Side-chain changes in a minibinder directed at the thioesterase THEM4

The surface covered by the binder lay mostly on the β-strands of acyl-coenzyme A thioesterase THEM4 from a Chloroflexota bacterium. It comprised a strand edge open to backbone pairing and an adjoining hydrophobic patch bordered by charged side chains.

Target sequence: MWSQSEKLKFTIPPDYDKCFGCGQANPVGLKLRFQNDNGVAKASFTPGPEYQGWEGILHGGVMCAALDEALGYAAYFRGIKAVTGKLEVHFRKPVPVRSNLTLTAWITRETKRFLVAKAKAAFEDGSVAADATAILFVVP

Starting binder, 67 residues: GDYDQTVTIQSENFAKEMKEVFKDFLEKNGKSFDPNSEEDQKLLDEFMQPFEDAFDKGDDEFFALFD

Predicted starting complex, target first:
């Protein structure tokens, strides 16, 4: 089978389909589906009430997990296996459950041993709900 | 009000990995790292401050030093 480009450079680990962020077989997972938009990892995210922290507001920990997943996909789309070494998340606005968010993540620096990456979750009007900066360590 | 909170999460291996980054940086500049040297450990500690500052500020030019 062929595609518009070469398939990704490594296979998905055996238990990845149960990943909380993107695993489609995880019954409580976010089931995020990332696309490669010219090196930017991009996904829609509409969190239901099962992910609320405060009444009606998305749990901050769930937001962190979503942004971390996006950062991992930014590396993945470059063909780089990496693990999060440091993640800083800035929560800018509360997110009512059922909000339609767009997650984006991109690599700002690639070195031999680490990547610097950024991500954000934005509302439909373009305002930022949360953003992240990360150091991702390259796994041989 | 403002909903302005920051969370930082760091892996238990972050310090170990940063030692390897520092060693590579030294080697790129014609130097080696001696893990038994107190002076080299102090240099590693002093290296970490500007790295953390660059991370906090989003200073991509600083990170280019490790390309």
């Amino acid at each position: 089978m062929w595609s518009q480009s070469e398939k990704l450079k490594f296979t998905i680990p055996p238990d990845y389909d149960k990943c909380f962020g993107c695993g489609q077989a995880n019954p409580v997972g976010l089931k995020l589906r990332f696309q490669n938009d010219n090196g930017v990892a991009k996904a829609s995210f509409t969190p239901g009430p099962e992910y609320q922290g405060w009444e009606g507001i998305l749990h901050g920990g769930v937001m962190c997990a979503a942004l971390d997943e996006a950062l991992g996909y930014a590396a993945y789309f470059r063909g780089i296996k990496a693990v999060t070494g440091k993640l800083e998340v800035h929560f800018r606005k509360p997110v009512p459950v059922r909000s339609n968010l767009t997650l984006t993540a991109w690599i700002t620096r690639e070195t031999k041993r680490f990547l610097v990456a950024k991500a954000k979750a934005a509302f439909e009007d373009g305002s930022v709900a949360a953003d992240a900066t990360a150091i991702l360590f390259v796994v041989p | 009000g403002d909903y302005d909170q920051t969370v930082t999460i760091q892996s238990e291996n972050f310090a170990k990995e940063m030692k390897e980054v520092f060693k590579d940086f030294l080697e790129k500049n014609g130097k080696s790292f001696d893990p038994n040297s107190e002076e080299d450990q102090k240099l590693l500690d002093e290296f970490m401050q500007p790295f953390e500052d660059a991370f906090d500020k989003g200073d991509d030019e600083f990170f280019a030093l490790f390309d």

The binder's single strand and its flanking loops formed backbone hydrogen bonds with target G85, L87, V89 and F91. Its three helices laid phenylalanines across the patch containing target F114, V116, I135 and F137. All structures and binding outcomes were computed predictions, and none was measured. Each round applied changes to the running best binder, initially the starting design.

Round 1. The E17->Y, E52->L, D67->Q variant's predicted grip on the target was tighter than before. In the first helix, E17 had rested against target F137, whereas tyrosine also reached target V83 and V139, a nonpolar surface plausibly better suited to a ring than to a carboxylate. L52 replaced a salt bridge to target K86 with packing. Q67 hydrogen-bonded to target R109, while binder D60 took over the salt bridge to that arginine. All three changes were carried forward, their separate contributions unknown.

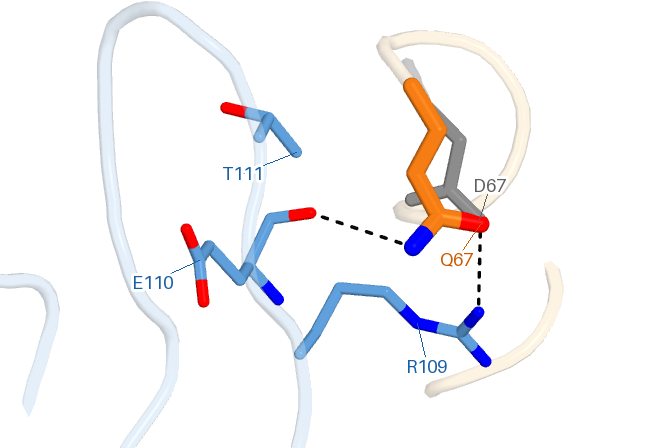
D67->Q beside target R109, E110 and T111, with the old side chain in gray, the new one in orange and target residues in blue. Throughout, dashed lines are the polar contacts of just the one model drawn; a bond that most other predictions lack is treated as absent in the text.

Round 2. Swapped into the running best, F51->M and A64->S severely impaired predicted binding. F51, in the second helix, had lain against target F114 and I135, while A64 had only grazed target R109. The variant could not be placed reliably on the target and was dropped. A flexible methionine may have filled the patch less well than a flat ring, although serine could also have weakened the third helix.

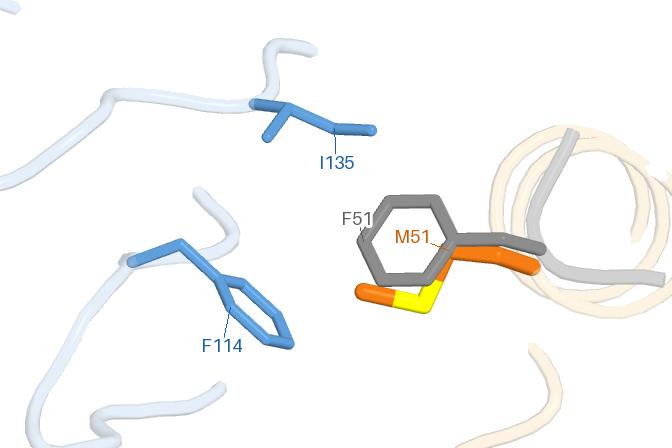
F51->M with target F114 and I135.

Round 3. Q5->P and T8->E were predicted to leave the binder holding the target far less tightly. Q5 had made a backbone hydrogen bond with target F91, and T8 had leaned on target K86. No dependable binding arrangement emerged, and the pair was discarded. Proline restricts the backbone and glutamate adds charge to the pairing strand, so either could have been responsible.

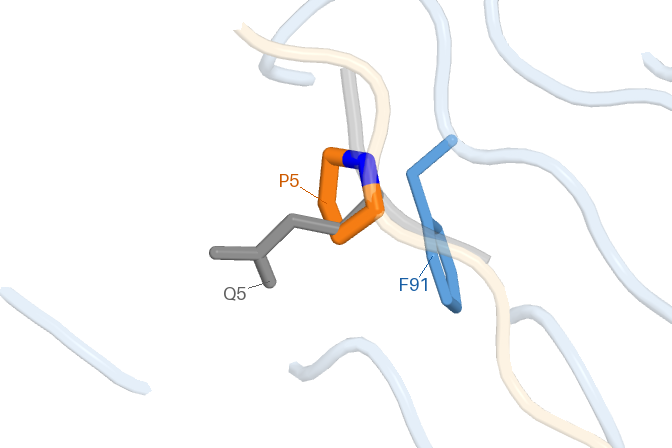
Q5->P with target F91.

Round 4. With V7->Y, V21->D and Q67->R, modelled affinity decreased sharply. V7 had paired with target V89 and touched target F91, V21 had sat against target R113, F114 and F137, and Q67 had hydrogen-bonded to target R109. The variant's position was uncertain, and it was not kept. Each change had a possible cost: tyrosine could crowd the strand, aspartate put charge beside aromatic rings, and arginine faced another arginine.

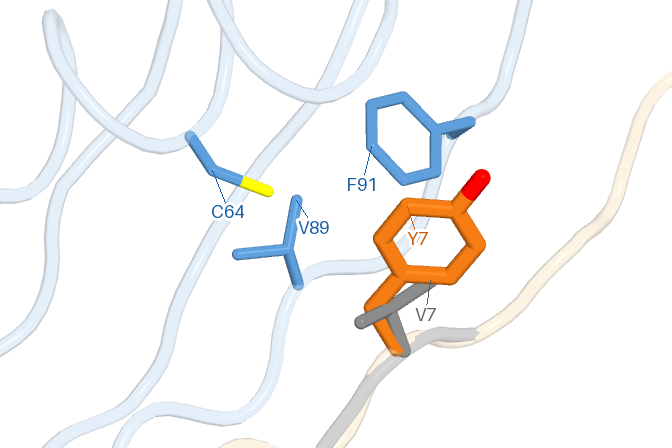
V7->Y with target C64, V89 and F91.

Round 5. For T6->H and T8->E, computed binding was much lower. Histidine extended the contact at position 6 from target E88 to target H90. E8 formed a salt bridge with target K86 but also lay against the like-charged target E88, and binder Q67 lost its hydrogen bond to target R109. T8->E was shared with round 3, suggesting that repulsion between the acids outweighed the new bridge. The running best stood.

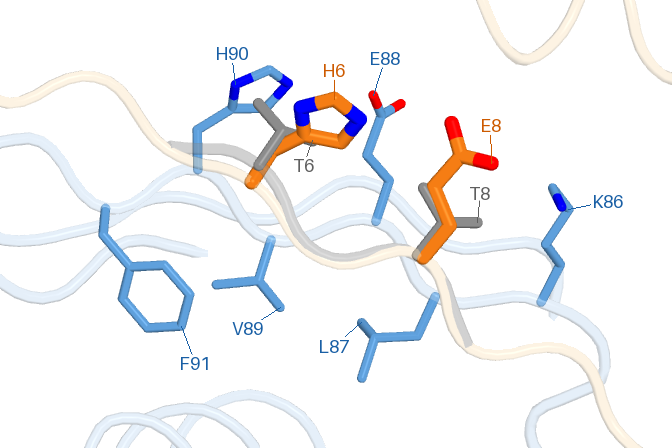
T6->H and T8->E along the target strand from K86 to F91.

Round 6. The Q5->P, P50->D variant was predicted to grip the target more tightly. P5 kept the backbone hydrogen bond with target F91 and added packing against that residue, while binder V7 gained contact with target C64. Position 50, in the second helix, had no persistent target contact before or after. Proline may have steadied the loop leading into the strand, though an indirect benefit from D50 could not be excluded. Both changes were retained, casting further suspicion on T8->E in round 3.

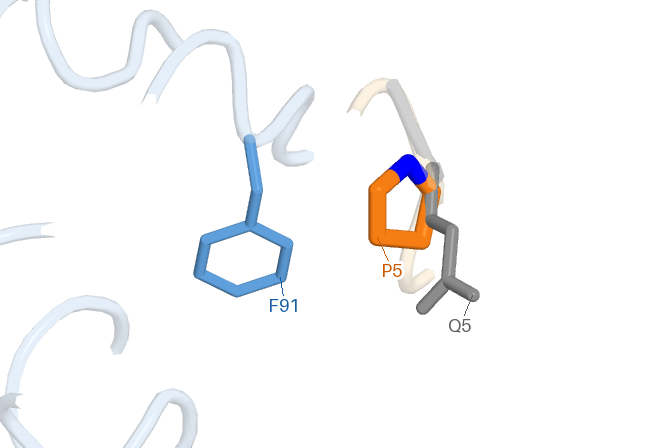
Q5->P beside target F91.

Round 7. Introduced into the running best, P5->V and F66->Y greatly weakened computed binding. Valine preserved the contacts with target F91, but Y66, in the third helix, touched only target F114, where phenylalanine had also reached target T111. Binder V7, Q10 and E20 lost their packing against target C64, K86 and R113, respectively. Such scattered losses suggested that a looser loop, the added hydroxyl or both had shifted the binder. Neither change was kept.

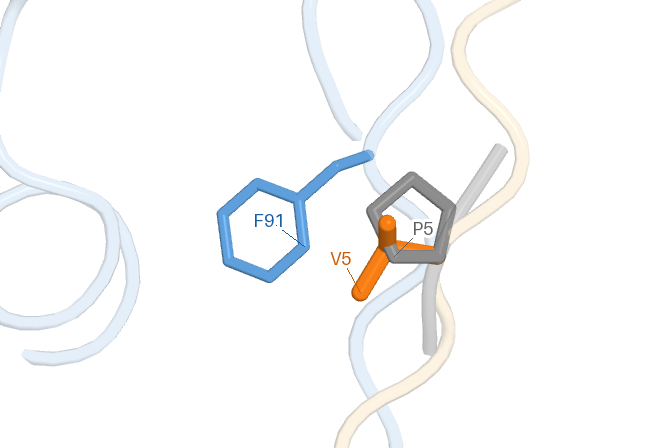
P5->V with target F91.

Round 8. T6->H and M18->A were expected to leave the binder more tightly bound. H6 lay against target E88 and H90, as threonine had, but gave up a hydrogen bond to target H90, which binder D4 now supplied. In the first helix, A18 scarcely reached target F137, and binder F51 gained contact with that ring, perhaps using room vacated by methionine. Binder V7 lost contact with target C64. Both changes were carried forward, making histidine a less likely cause of the loss in round 5.

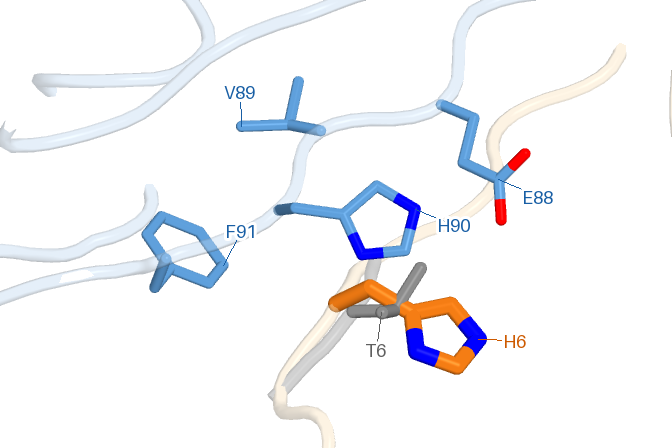
T6->H with target E88, V89, H90 and F91.

Round 9. With L52->Y and F63->G, predicted affinity fell steeply. L52 had rested on target K86, and F63, in the third helix, had covered target F114, V116 and I135. The variant had no convincing placement and was set aside. Glycine presumably left that hydrophobic surface bare and loosened the helix, although the bulkier tyrosine may have contributed.

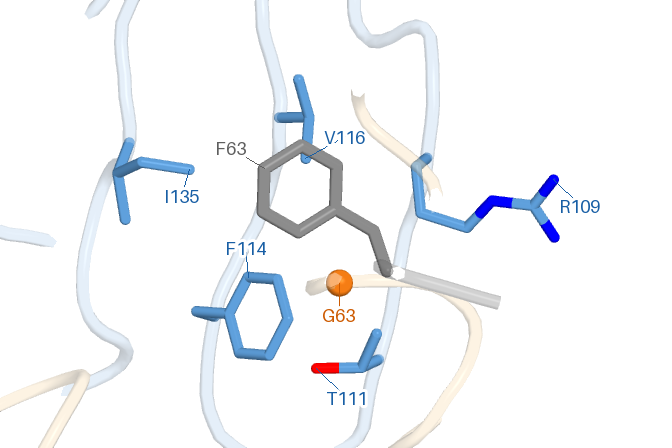
F63->G, with the variant overlaid on the earlier design's position, near target R109, T111, F114, V116 and I135.

Round 10. For S11->D and F51->M, modelled binding was far lower. D11 kept the backbone hydrogen bond to target G85, and M51 still touched target F114, I135 and F137. Binder F14 lost contact with target K86, which hardly explained so large a drop. The recurrence of F51->M from round 2 pointed to a preference for the aromatic ring, without clearing aspartate. The pair was discarded.

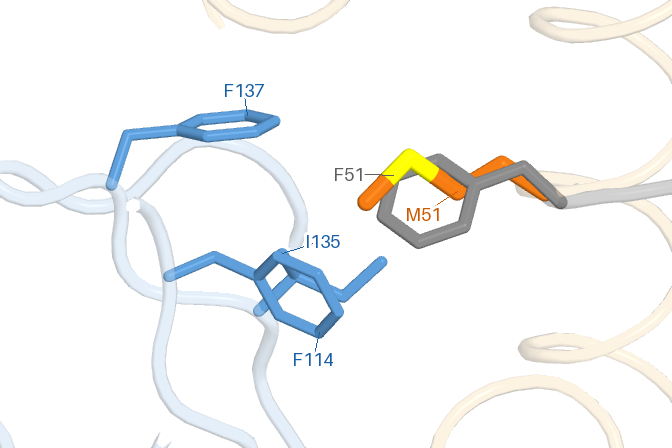
F51->M with target F114, I135 and F137.

Round 11. The T8->E, K19->Q, E20->L variant's computed grip was looser than before. Position 8 lost its contact with target K86, and its new carboxylate lay beside target E88. Position 19 stayed clear of the target, and L20 touched target R113 as glutamate had. Binder P5 gained packing against target F91, but binder H6 and Y17 parted from target E88 and V139, respectively. Charge repulsion was again a plausible cause, and the changes were not retained.

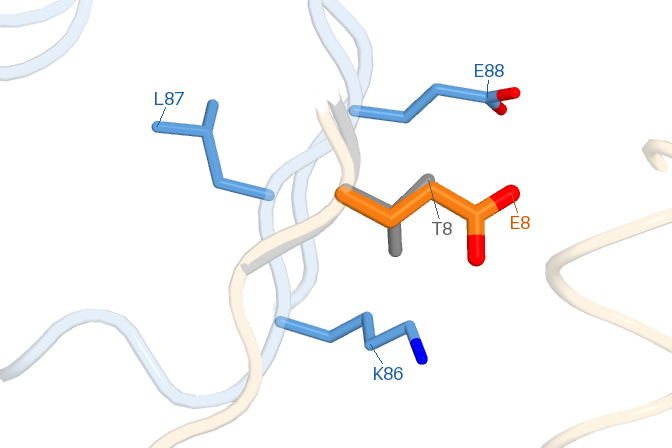
T8->E with target K86, L87 and E88.

Round 12. Placed in the running best, F14->S and F63->R strongly impaired predicted binding. F14, in the first helix, had spanned target G85, K86 and F137, and F63 had covered target F114, V116 and I135. No reliable complex was obtained, and the variant was dropped. Serine was probably too small to replace a ring, while arginine would have brought charge onto a nonpolar patch near target R109.

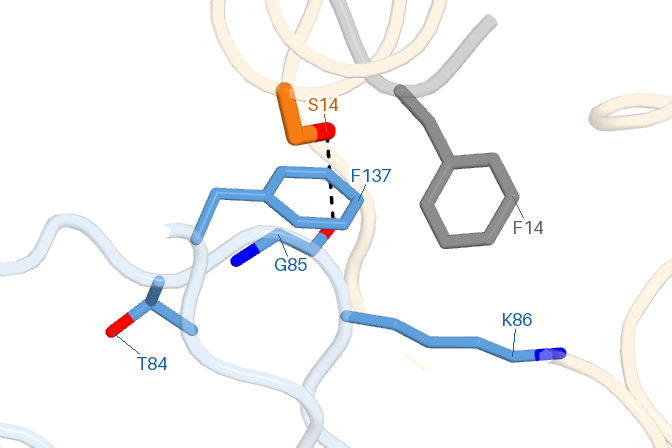
F14->S with target T84, G85, K86 and F137.

Round 13. E38->P and K57->R were predicted to leave the binder holding the target about as tightly as before. Both positions belonged to the second helix, and neither made lasting contact with the target in either form, which probably accounted for the tolerance. The running best was unchanged.

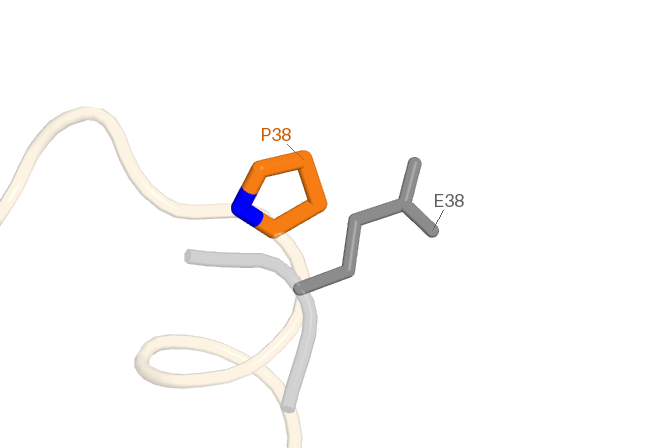
E38->P, with no target residue near enough to be drawn.

Round 14. With D60->L and F63->A, expected affinity decreased greatly. Leucine could not replace the salt bridge from D60 to target R109, and alanine offered only a methyl group where the ring had met target F114, V116 and I135. The variant's binding mode was unresolved, and it was not kept. Either loss could have released the third helix from the target.

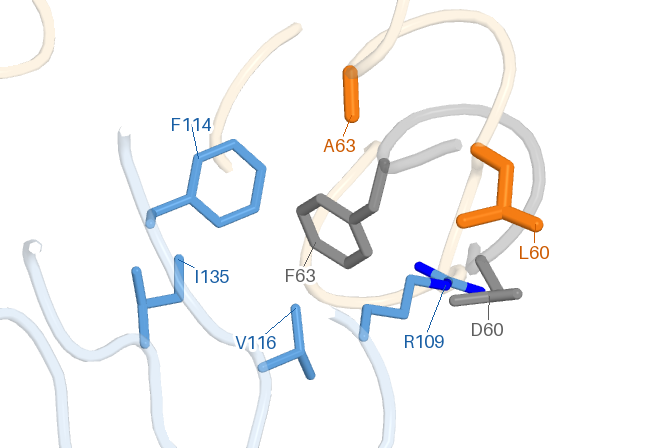
F63->A and D60->L with target R109, F114, V116 and I135.

Round 15. For D60->T and F63->L, predicted binding was much lower. Again no trustworthy placement emerged, and the running best stood. Leucine preserved hydrophobic character, so the patch around target V116 may have required the size and flatness of phenylalanine. However, the charge that paired with target R109 was also removed, and the two effects could not be separated.

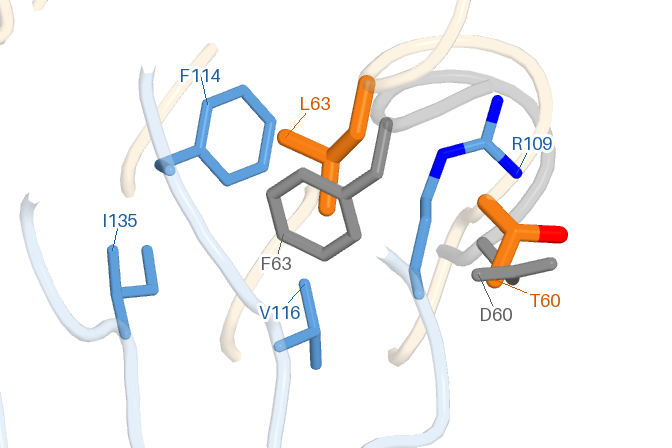
F63->L and D60->T with target R109, F114, V116 and I135.

Round 16. The H6->R, I9->K variant's modelled grip was far looser. R6 touched target H90 but lost contact with target E88, forming no salt bridge despite their opposite charges. K9 kept the backbone pairing with target L87, while binder T8 parted from target K86. Long cationic side chains may have unsettled the strand, particularly where lysine replaced a hydrophobic, β-branched residue. Both changes were discarded.

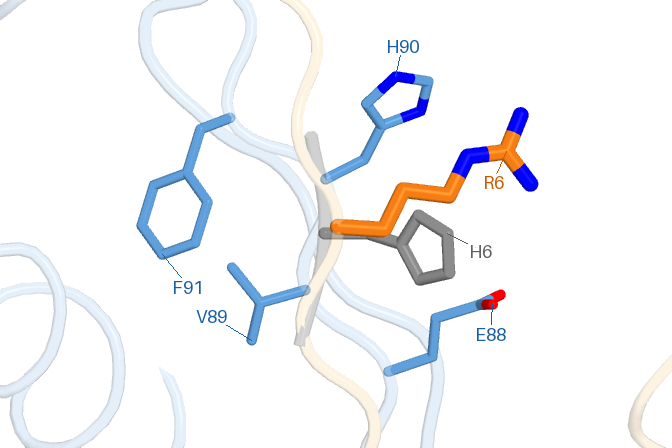
H6->R with target E88, V89, H90 and F91.

Round 17. F14->M and F55->L were predicted to leave the binder much less tightly bound. F14 had contacted target G85, K86 and F137, and F55, in the second helix, had reached from target K86 and E88 across to target T133, A134 and I135. The variant could not be positioned with confidence and was dropped. Both replacements were nonpolar, suggesting that ring shape or size mattered at one or both sites.

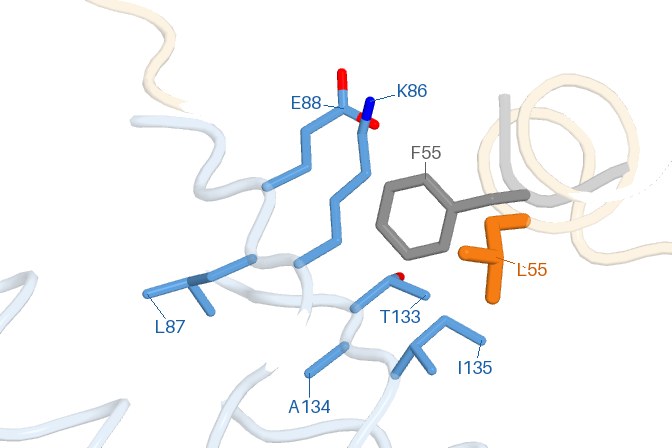
F55->L, with the variant overlaid on the earlier design's position, near target K86, E88, T133, A134 and I135.

The best design overall came from round 8 and carried Q5->P, T6->H, E17->Y, M18->A, P50->D, E52->L and D67->Q. Its predicted binding was far better than that of the starting design, and its interface was modelled with confidence.

Final binder: GDYDPHVTIQSENFAKYAKEVFKDFLEKNGKSFDPNSEEDQKLLDEFMQDFLDAFDKGDDEFFALFQ

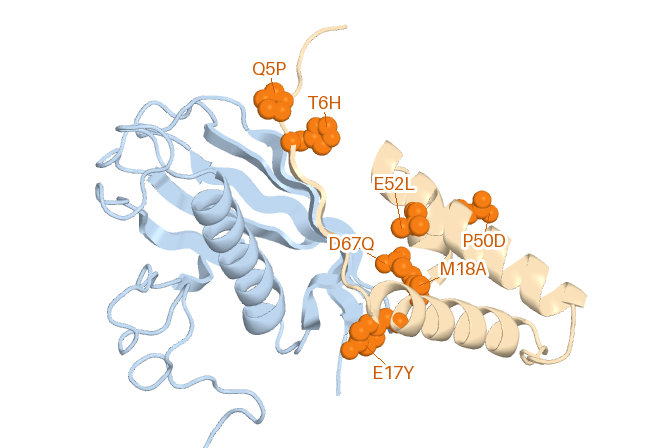
The whole final complex, with the target in pale blue, the binder in pale orange and side chains that differ from the start as orange spheres.

The predictions favored a binder whose backbone at positions 5, 7, 9 and 11 paired with target F91, V89, L87 and G85, with proline at 5, histidine at 6 and uncharged, β-branched residues at 7 to 9. Over the hydrophobic patch they favored phenylalanine at binder positions 14, 51, 55, 63 and 66, tyrosine at 17 and valine at 21, with alanine sufficient at 18. At the rim, binder D4 paired with target R92, binder D24 with target K112 and R113, and binder D60 with target R109, while neutral side chains served at 52 and 67.

The predictions disfavored variants that replaced an interface phenylalanine, even conservatively, placed glutamate at binder position 8 beside target E88, put charge at 9, 11 or 21, or removed the acid at 60. Because every round combined changes, these preferences remained inferences, best supported where a result recurred: keeping binder F51 and F63, and avoiding glutamate at position 8.